Biochemist: A phenylalanine lies among the strands of this site, with tyrosines for company. The target is a GHMP kinase C-terminal domain-containing protein from unclassified Aenigmarchaeota, possibly just one domain of it.

The target sequence is: MGGYLTPGKVSGGYCYVEVRSSGVLGVATAYLRESGFEFQMNGGGDSFFLTASNQAEVDRICGAIGERCARLGYRSMKNRKRKYH

The starting design, a 92-residue minibinder, is: HEEEKELEERAKLKSALFDAILKIVKKRRAASTASKAKLRKALEGSKEIRRSVRRVVKRKAKNGNKAAKRMLKSGSSKIRSFIRSAVRFLLQ

Co-folded model of the target and the binder:
Amino acid sequence: MGGYLTPGKVSGGYCYVEVRSSGVLGVATAYLRESGFEFQMNGGGDSFFLTASNQAEVDRICGAIGERCARLGYRSMKNRKRKYH
Amino acid sequence: HEEEKELEERAKLKSALFDAILKIVKKRRAASTASKAKLRKALEGSKEIRRSVRRVVKRKAKNGNKAAKRMLKSGSSKIRSFIRSAVRFLLQ
């Protein structure tokens, strides 16, 4: 799901992921913990490190987090100018 | 548009910094018999890591990355914080 997270390229079995907001980070934490992934949230509420074997895995994880964010009503970057007015 | 591109630039910058840190951590881990905890503590303050990270930040800023330009203006504390977080993750 686009607009909630921006992963970097996988390097050496790891990836850095930017998130839009602390709310998205909270959803990510819950999902990653529930699913058993190895990760670390960074200070500042805007990113996390993730253990992942390849880019497809990272994209799948970020997609699942984004789907949860969308279901919970979090605003994405792509939906900013729109509908809550 | 702008916000999405800004996040992409930050992600590209931070991924490059993380890769630079990872390379040094792997090298030092392969060369050292010290415990993970001792190595983590030593690498959190590493001059070698700081120099490598600064080199990447300067290169990205020269190439137009706005997040890198901002990082140079902010001083070393954000760089040190990122290094500490990355080293702690890589040597957990």

How do they fit together?

Structural biologist: That phenylalanine is the target's F49, and the tyrosines are its Y14 and Y16. The binder lays helices 1 and 5 across them. All the structures and binding changes here are computed predictions, not laboratory measurements.

Biochemist: What happens with S to Q at binder position 15?

Structural biologist: It is predicted to be strongly deleterious. S15, on helix 1, only grazes the target's G8, K9 and Y16, and with glutamine the binder has no reliable placement. There may be too little room for a longer side chain.

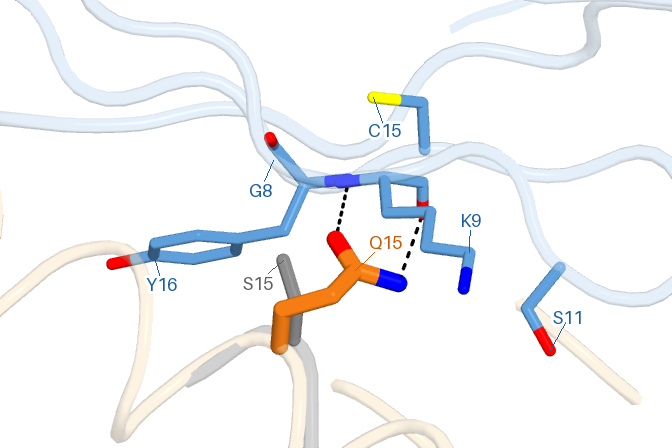
S to Q at position 15, with the old side chain gray, the new one orange, and target residues G8, K9, S11, C15 and Y16 blue. The close-ups each come from a single predicted structure, whose polar contacts are dashed; the text goes by what most predictions agree on, which may be fewer bonds.

Biochemist: And F to Y at position 18?

Structural biologist: Predicted affinity is much lower. F18, also on helix 1, rests against the target's Y14, C15 and F49. Tyrosine adds only a hydroxyl, yet the binding mode becomes uncertain, perhaps because this hydrophobic patch cannot accommodate the extra length or polarity.

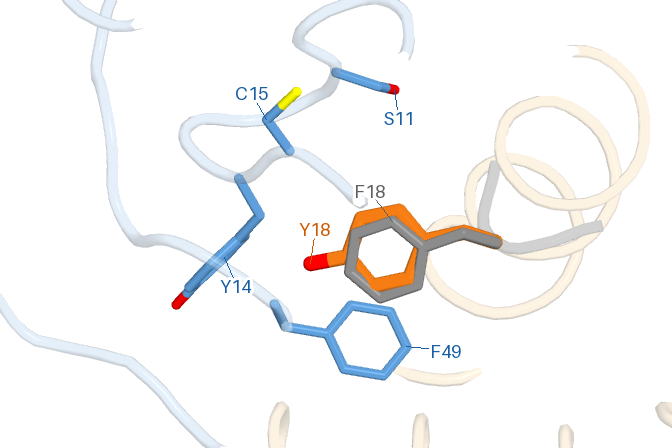
F to Y at position 18, beside target S11, Y14, C15 and F49.

Biochemist: What about L to Y at position 90?

Structural biologist: That variant is predicted to bind worse. L90, on helix 5, leans on the target's Y14, whereas tyrosine yields no dependable complex. A rigid ring may fit less easily than leucine does.

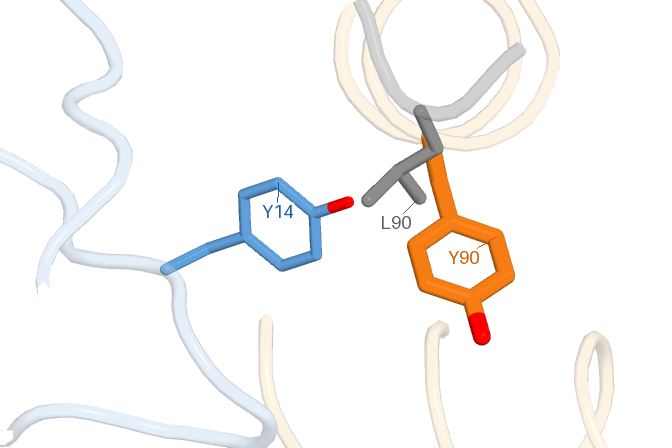
L to Y at position 90, with target Y14.

Biochemist: How does R to K at position 84 fare?

Structural biologist: It is predicted to be neutral. Both side chains are positive, and neither keeps in contact with the target from this spot on helix 5. Elsewhere, binder E3 picks up target M77, to no evident benefit. The arginine stays.

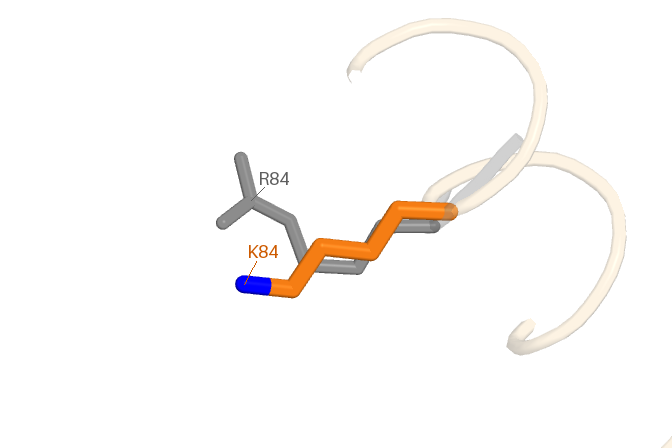
R to K at binder position 84.

Biochemist: And F to V at position 82?

Structural biologist: The mutation is computed to be highly unfavorable. F82 reaches from helix 5 to the rings of target Y16 and F49. Valine is probably too short to cover them, and no convincing arrangement emerges.

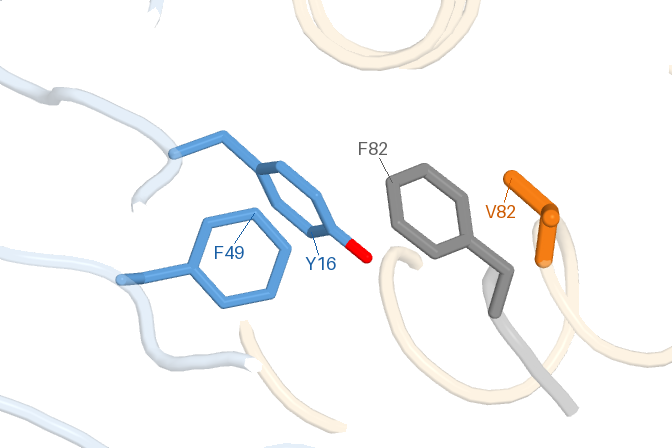
F to V at position 82, with target Y16 and F49.

Biochemist: What does S to D at position 85 do?

Structural biologist: It is expected to enhance affinity. Serine, on helix 5, touches target F49 and makes a backbone hydrogen bond to target Q40. Aspartate keeps that bond and trades F49 for a target loop, lying against N42 and hydrogen bonding to the backbone of G43. A carboxylate is a good partner for backbone amides, which may help in this sequence. This becomes the best design so far.

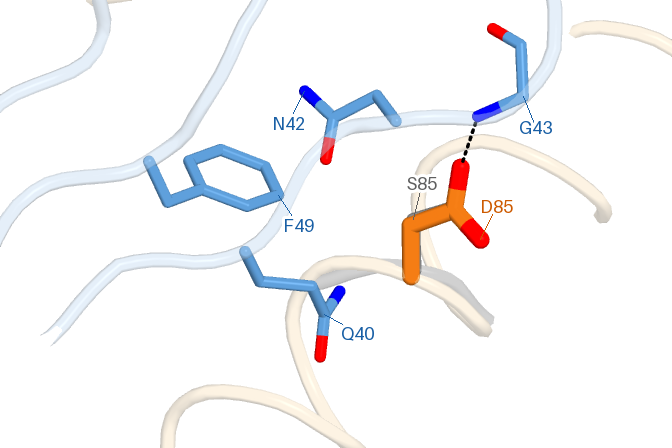
S to D at position 85, near target Q40, N42, G43 and F49.

Biochemist: With D85 in place, what about F to Q at position 82?

Structural biologist: It is predicted to bind far worse. The ring that met target Y16 and F49 is gone, and the binder's position is poorly defined. Glutamine is longer than valine, but its polar amide seems a poor substitute against aromatic rings.

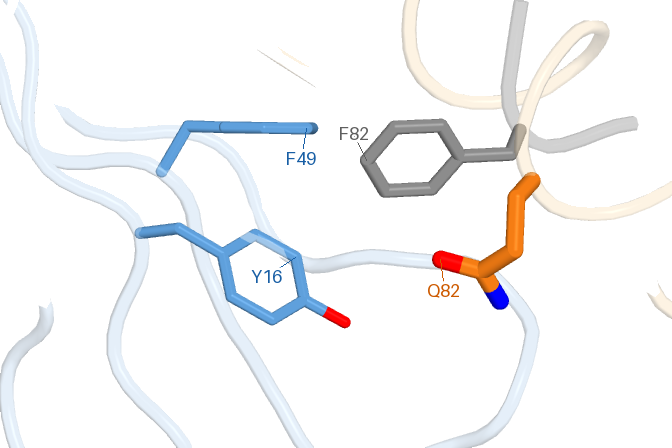
F to Q at position 82, beside target Y16 and F49.

Biochemist: And L to F at position 90?

Structural biologist: Predicted affinity is sharply lower. Phenylalanine contacts target Y14 just as leucine does, while binder D85 gains target F49 and binder E4 loses target M77. Those shifts don't explain so large a drop, though neither aromatic replacement suits this position.

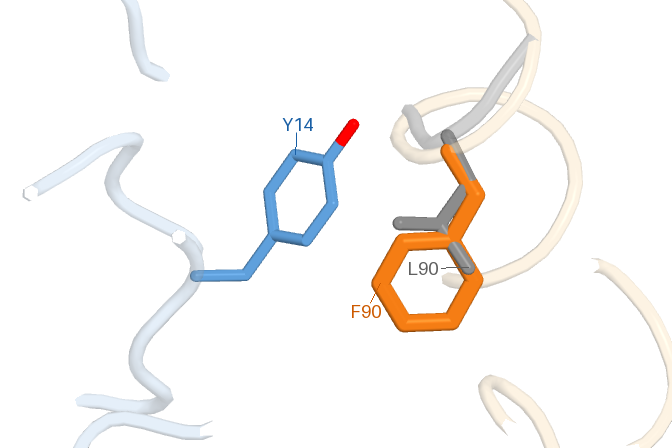
L to F at position 90, next to target Y14.

Biochemist: What comes of F to R at position 18?

Structural biologist: It is expected to reduce affinity greatly, and it leaves no trustworthy binding mode. Arginine would put a charge where phenylalanine covers target Y14, C15 and F49, probably shedding water without finding an opposite charge.

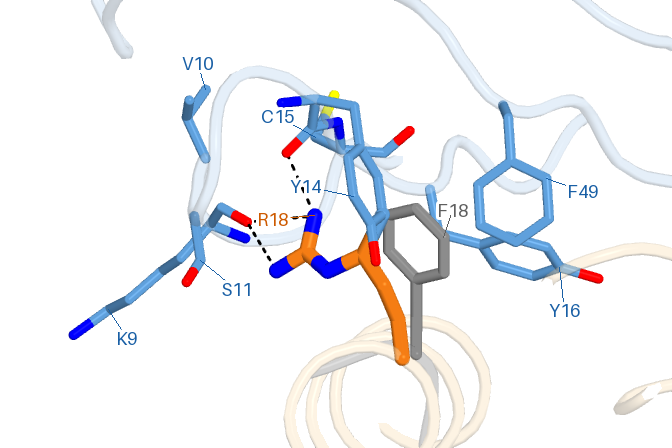
F to R at position 18, among target residues including S11, Y14, C15, Y16 and F49.

Biochemist: How about K to I at position 26?

Structural biologist: Predicted affinity is essentially unchanged. K26, on helix 1, just brushes the target's G12, and isoleucine makes no lasting contact. The hydrophobic side chain apparently finds nothing to cover, and it isn't kept.

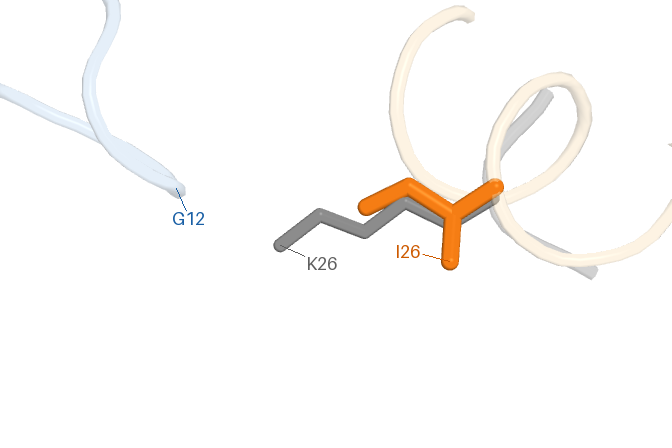
K to I at position 26, with target G12.

Biochemist: And F to L at position 18?

Structural biologist: That is predicted to be beneficial. Leucine retains the contacts with target Y14, C15 and F49, while others shift along helix 1. Binder S15 gains a hydrogen bond to the backbone of target K9, and binder L22 exchanges target S11 for G12. Binder E4 and A11 lose target M77 and T6, respectively. A smaller, more flexible hydrophobe may let the helix settle more comfortably. L18 joins D85 in the best design so far.

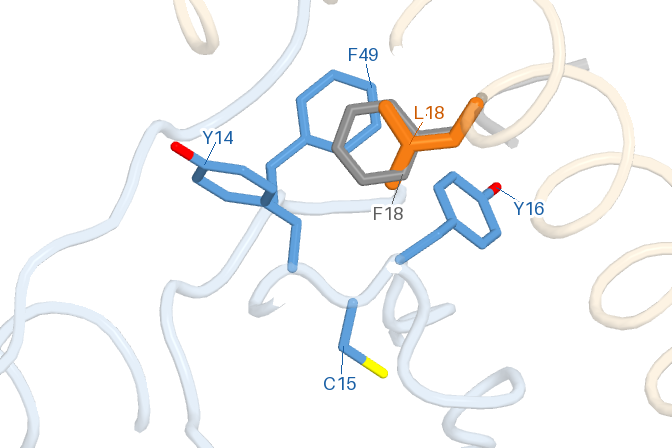
F to L at position 18, with target Y14, C15, Y16 and F49.

Biochemist: From there, what about L to V at position 18?

Structural biologist: It is computed to be unfavorable. Valine still meets the target's F49 but loses Y14 and C15. The position seems to need reach as well as hydrophobicity, and leucine remains.

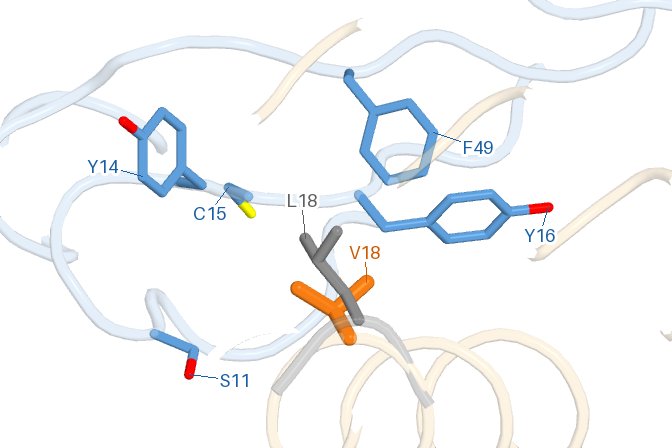
L to V at position 18, near target S11, Y14, C15, Y16 and F49.

Biochemist: What happens with F to E at position 82?

Structural biologist: It is predicted to be severely deleterious. With a carboxylate replacing the ring against target Y16 and F49, the complex can't be placed with confidence. Small, polar and charged replacements all fare badly, suggesting a need for a large nonpolar surface.

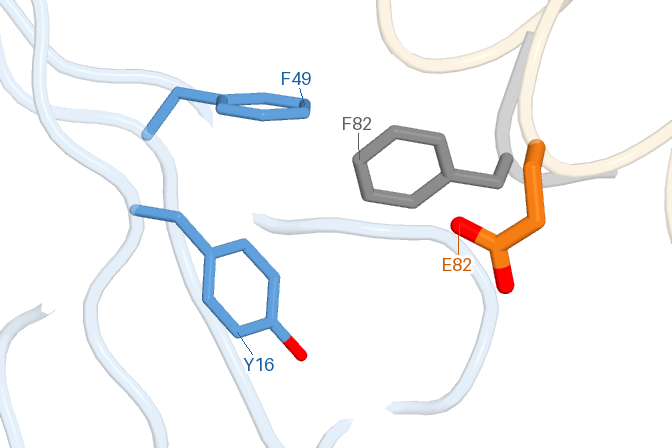
F to E at position 82, alongside target Y16 and F49.

Biochemist: And going back, D to S at position 85?

Structural biologist: The reversal is predicted to be neutral. Serine preserves the backbone hydrogen bond to target Q40 but gives up the target's N42 and G43. Aspartate's earlier advantage may therefore depend on context, since those loop contacts seem dispensable with L18 present. The best design so far keeps D85.

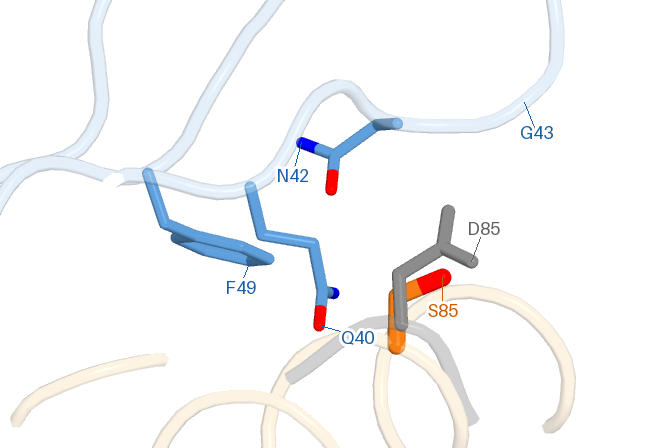
D to S at position 85, with target Q40, N42, G43 and F49.

Biochemist: How does F to W at position 89 fare?

Structural biologist: That variant is predicted to bind much worse. F89, on helix 5, nestles among target Y14, F39, Q40, F49, L50 and T51, with a backbone hydrogen bond to Q40. Tryptophan touches all of these and target E38 too, but lacks the hydrogen bond. Its bulk may distort a close fit, so touching more residues need not help.

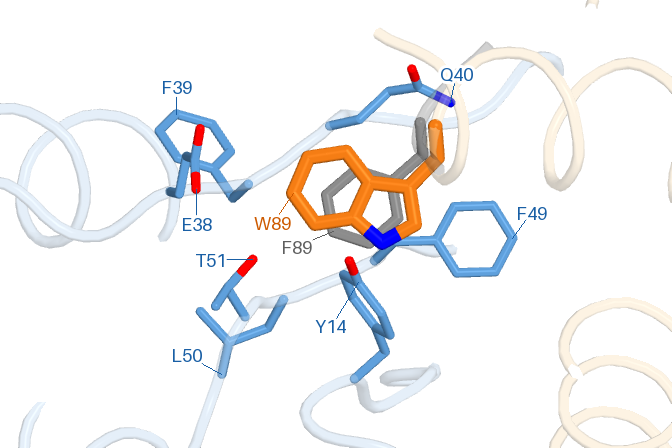
F to W at position 89, among target Y14, E38, F39, Q40, F49, L50 and T51.

Biochemist: And F to V at position 89?

Structural biologist: It is expected to reduce affinity. Valine stays against target Y14, Q40 and F49, with a backbone hydrogen bond to Y14 instead of Q40, but misses F39, L50 and T51. Binder S15 and L18 gain packing against target K9 and S11, while binder L18, L22 and A86 lose target C15, Y14 and F49, respectively. Valine probably underfills the space that tryptophan crowds.

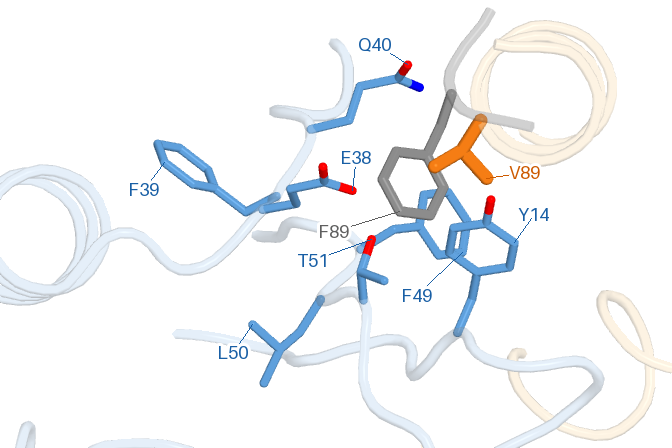
F to V at position 89, with target Y14, E38, F39, Q40, F49, L50 and T51.

Biochemist: What about A to V at position 11?

Structural biologist: Predicted affinity is higher. Alanine, on helix 1, only skims the target's T6, P7, G8 and Y16. Valine sits firmly against target T6, Y16 and E18, plausibly filling spare room with its extra methyl groups, although binder S15 loses its hydrogen bond to target K9. V11 is carried forward with L18 and D85.

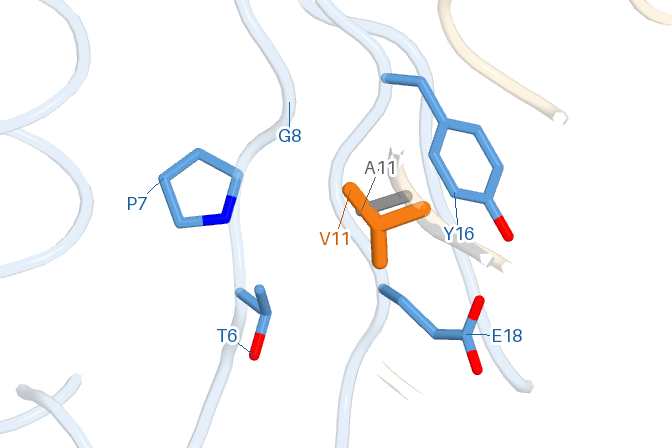
A to V at position 11, beside target T6, P7, G8, Y16 and E18.

Biochemist: And Q to H at position 92?

Structural biologist: It is computed to be neutral. Glutamine, in the binder's terminal loop, touches target E38 and hydrogen bonds to it. Histidine keeps only the packing, suggesting that this bond at the chain's end matters little. Q92 stays.

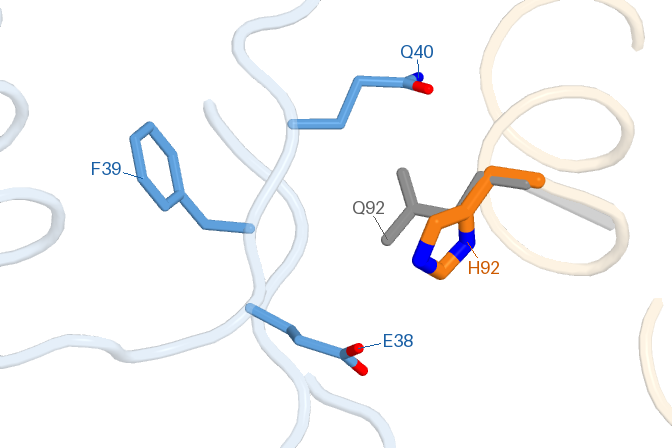
Q to H at position 92, near target E38, F39 and Q40.

Biochemist: What does R to N at position 10 do?

Structural biologist: The variant is predicted to bind about as well. R10, on helix 1, lies against target E18 and forms a salt bridge with it. Asparagine offers a hydrogen bond to the same glutamate, which may be enough, but it isn't adopted.

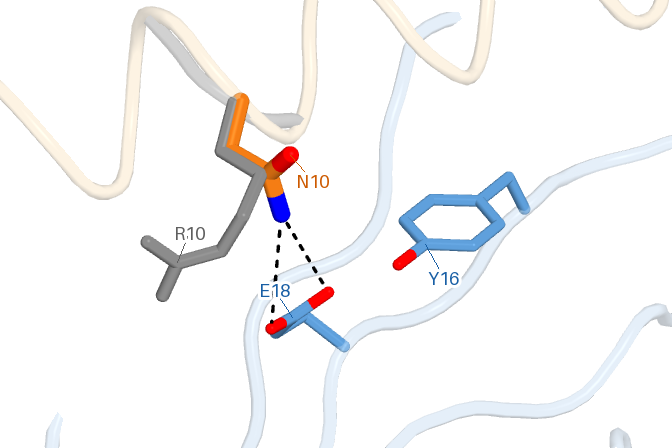
R to N at position 10, with target Y16 and E18.

Biochemist: Which design is best overall?

Structural biologist: The one combining A to V at position 11, F to L at position 18 and S to D at position 85. It is predicted to bind far better than the start, with a confidently modelled interface.

Its sequence is: HEEEKELEERVKLKSALLDAILKIVKKRRAASTASKAKLRKALEGSKEIRRSVRRVVKRKAKNGNKAAKRMLKSGSSKIRSFIRDAVRFLLQ

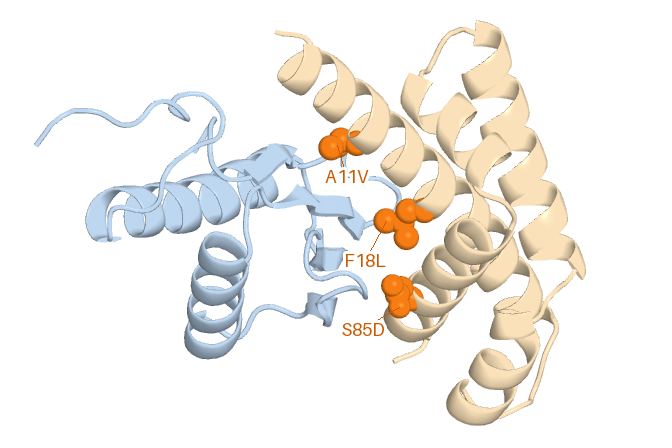
The whole final complex, with the target pale blue, the binder pale orange, and side chains that differ from the start as orange spheres.

Biochemist: So what does this target want from a binder?

Structural biologist: The predictions favor closely sized hydrophobic side chains over the target's Y14, Y16 and F49. On binder helix 5, that means phenylalanine at 82 and 89 and leucine at 90. On helix 1, it means leucine at 18 and valine at 11, with a small serine at 15.

The polar contacts that were varied are more forgiving. Binder D85 reaches the target's N42 and G43, though its benefit appears to depend on context. Binder positions 10 and 92 tolerate other polar partners for target E18 and E38, and the mutations at 26 and 84 make little difference.

The predictions argue against tyrosine, arginine or valine at binder position 18, small or polar residues at 82, aromatic rings at 90, glutamine at 15, and either tryptophan or valine at 89.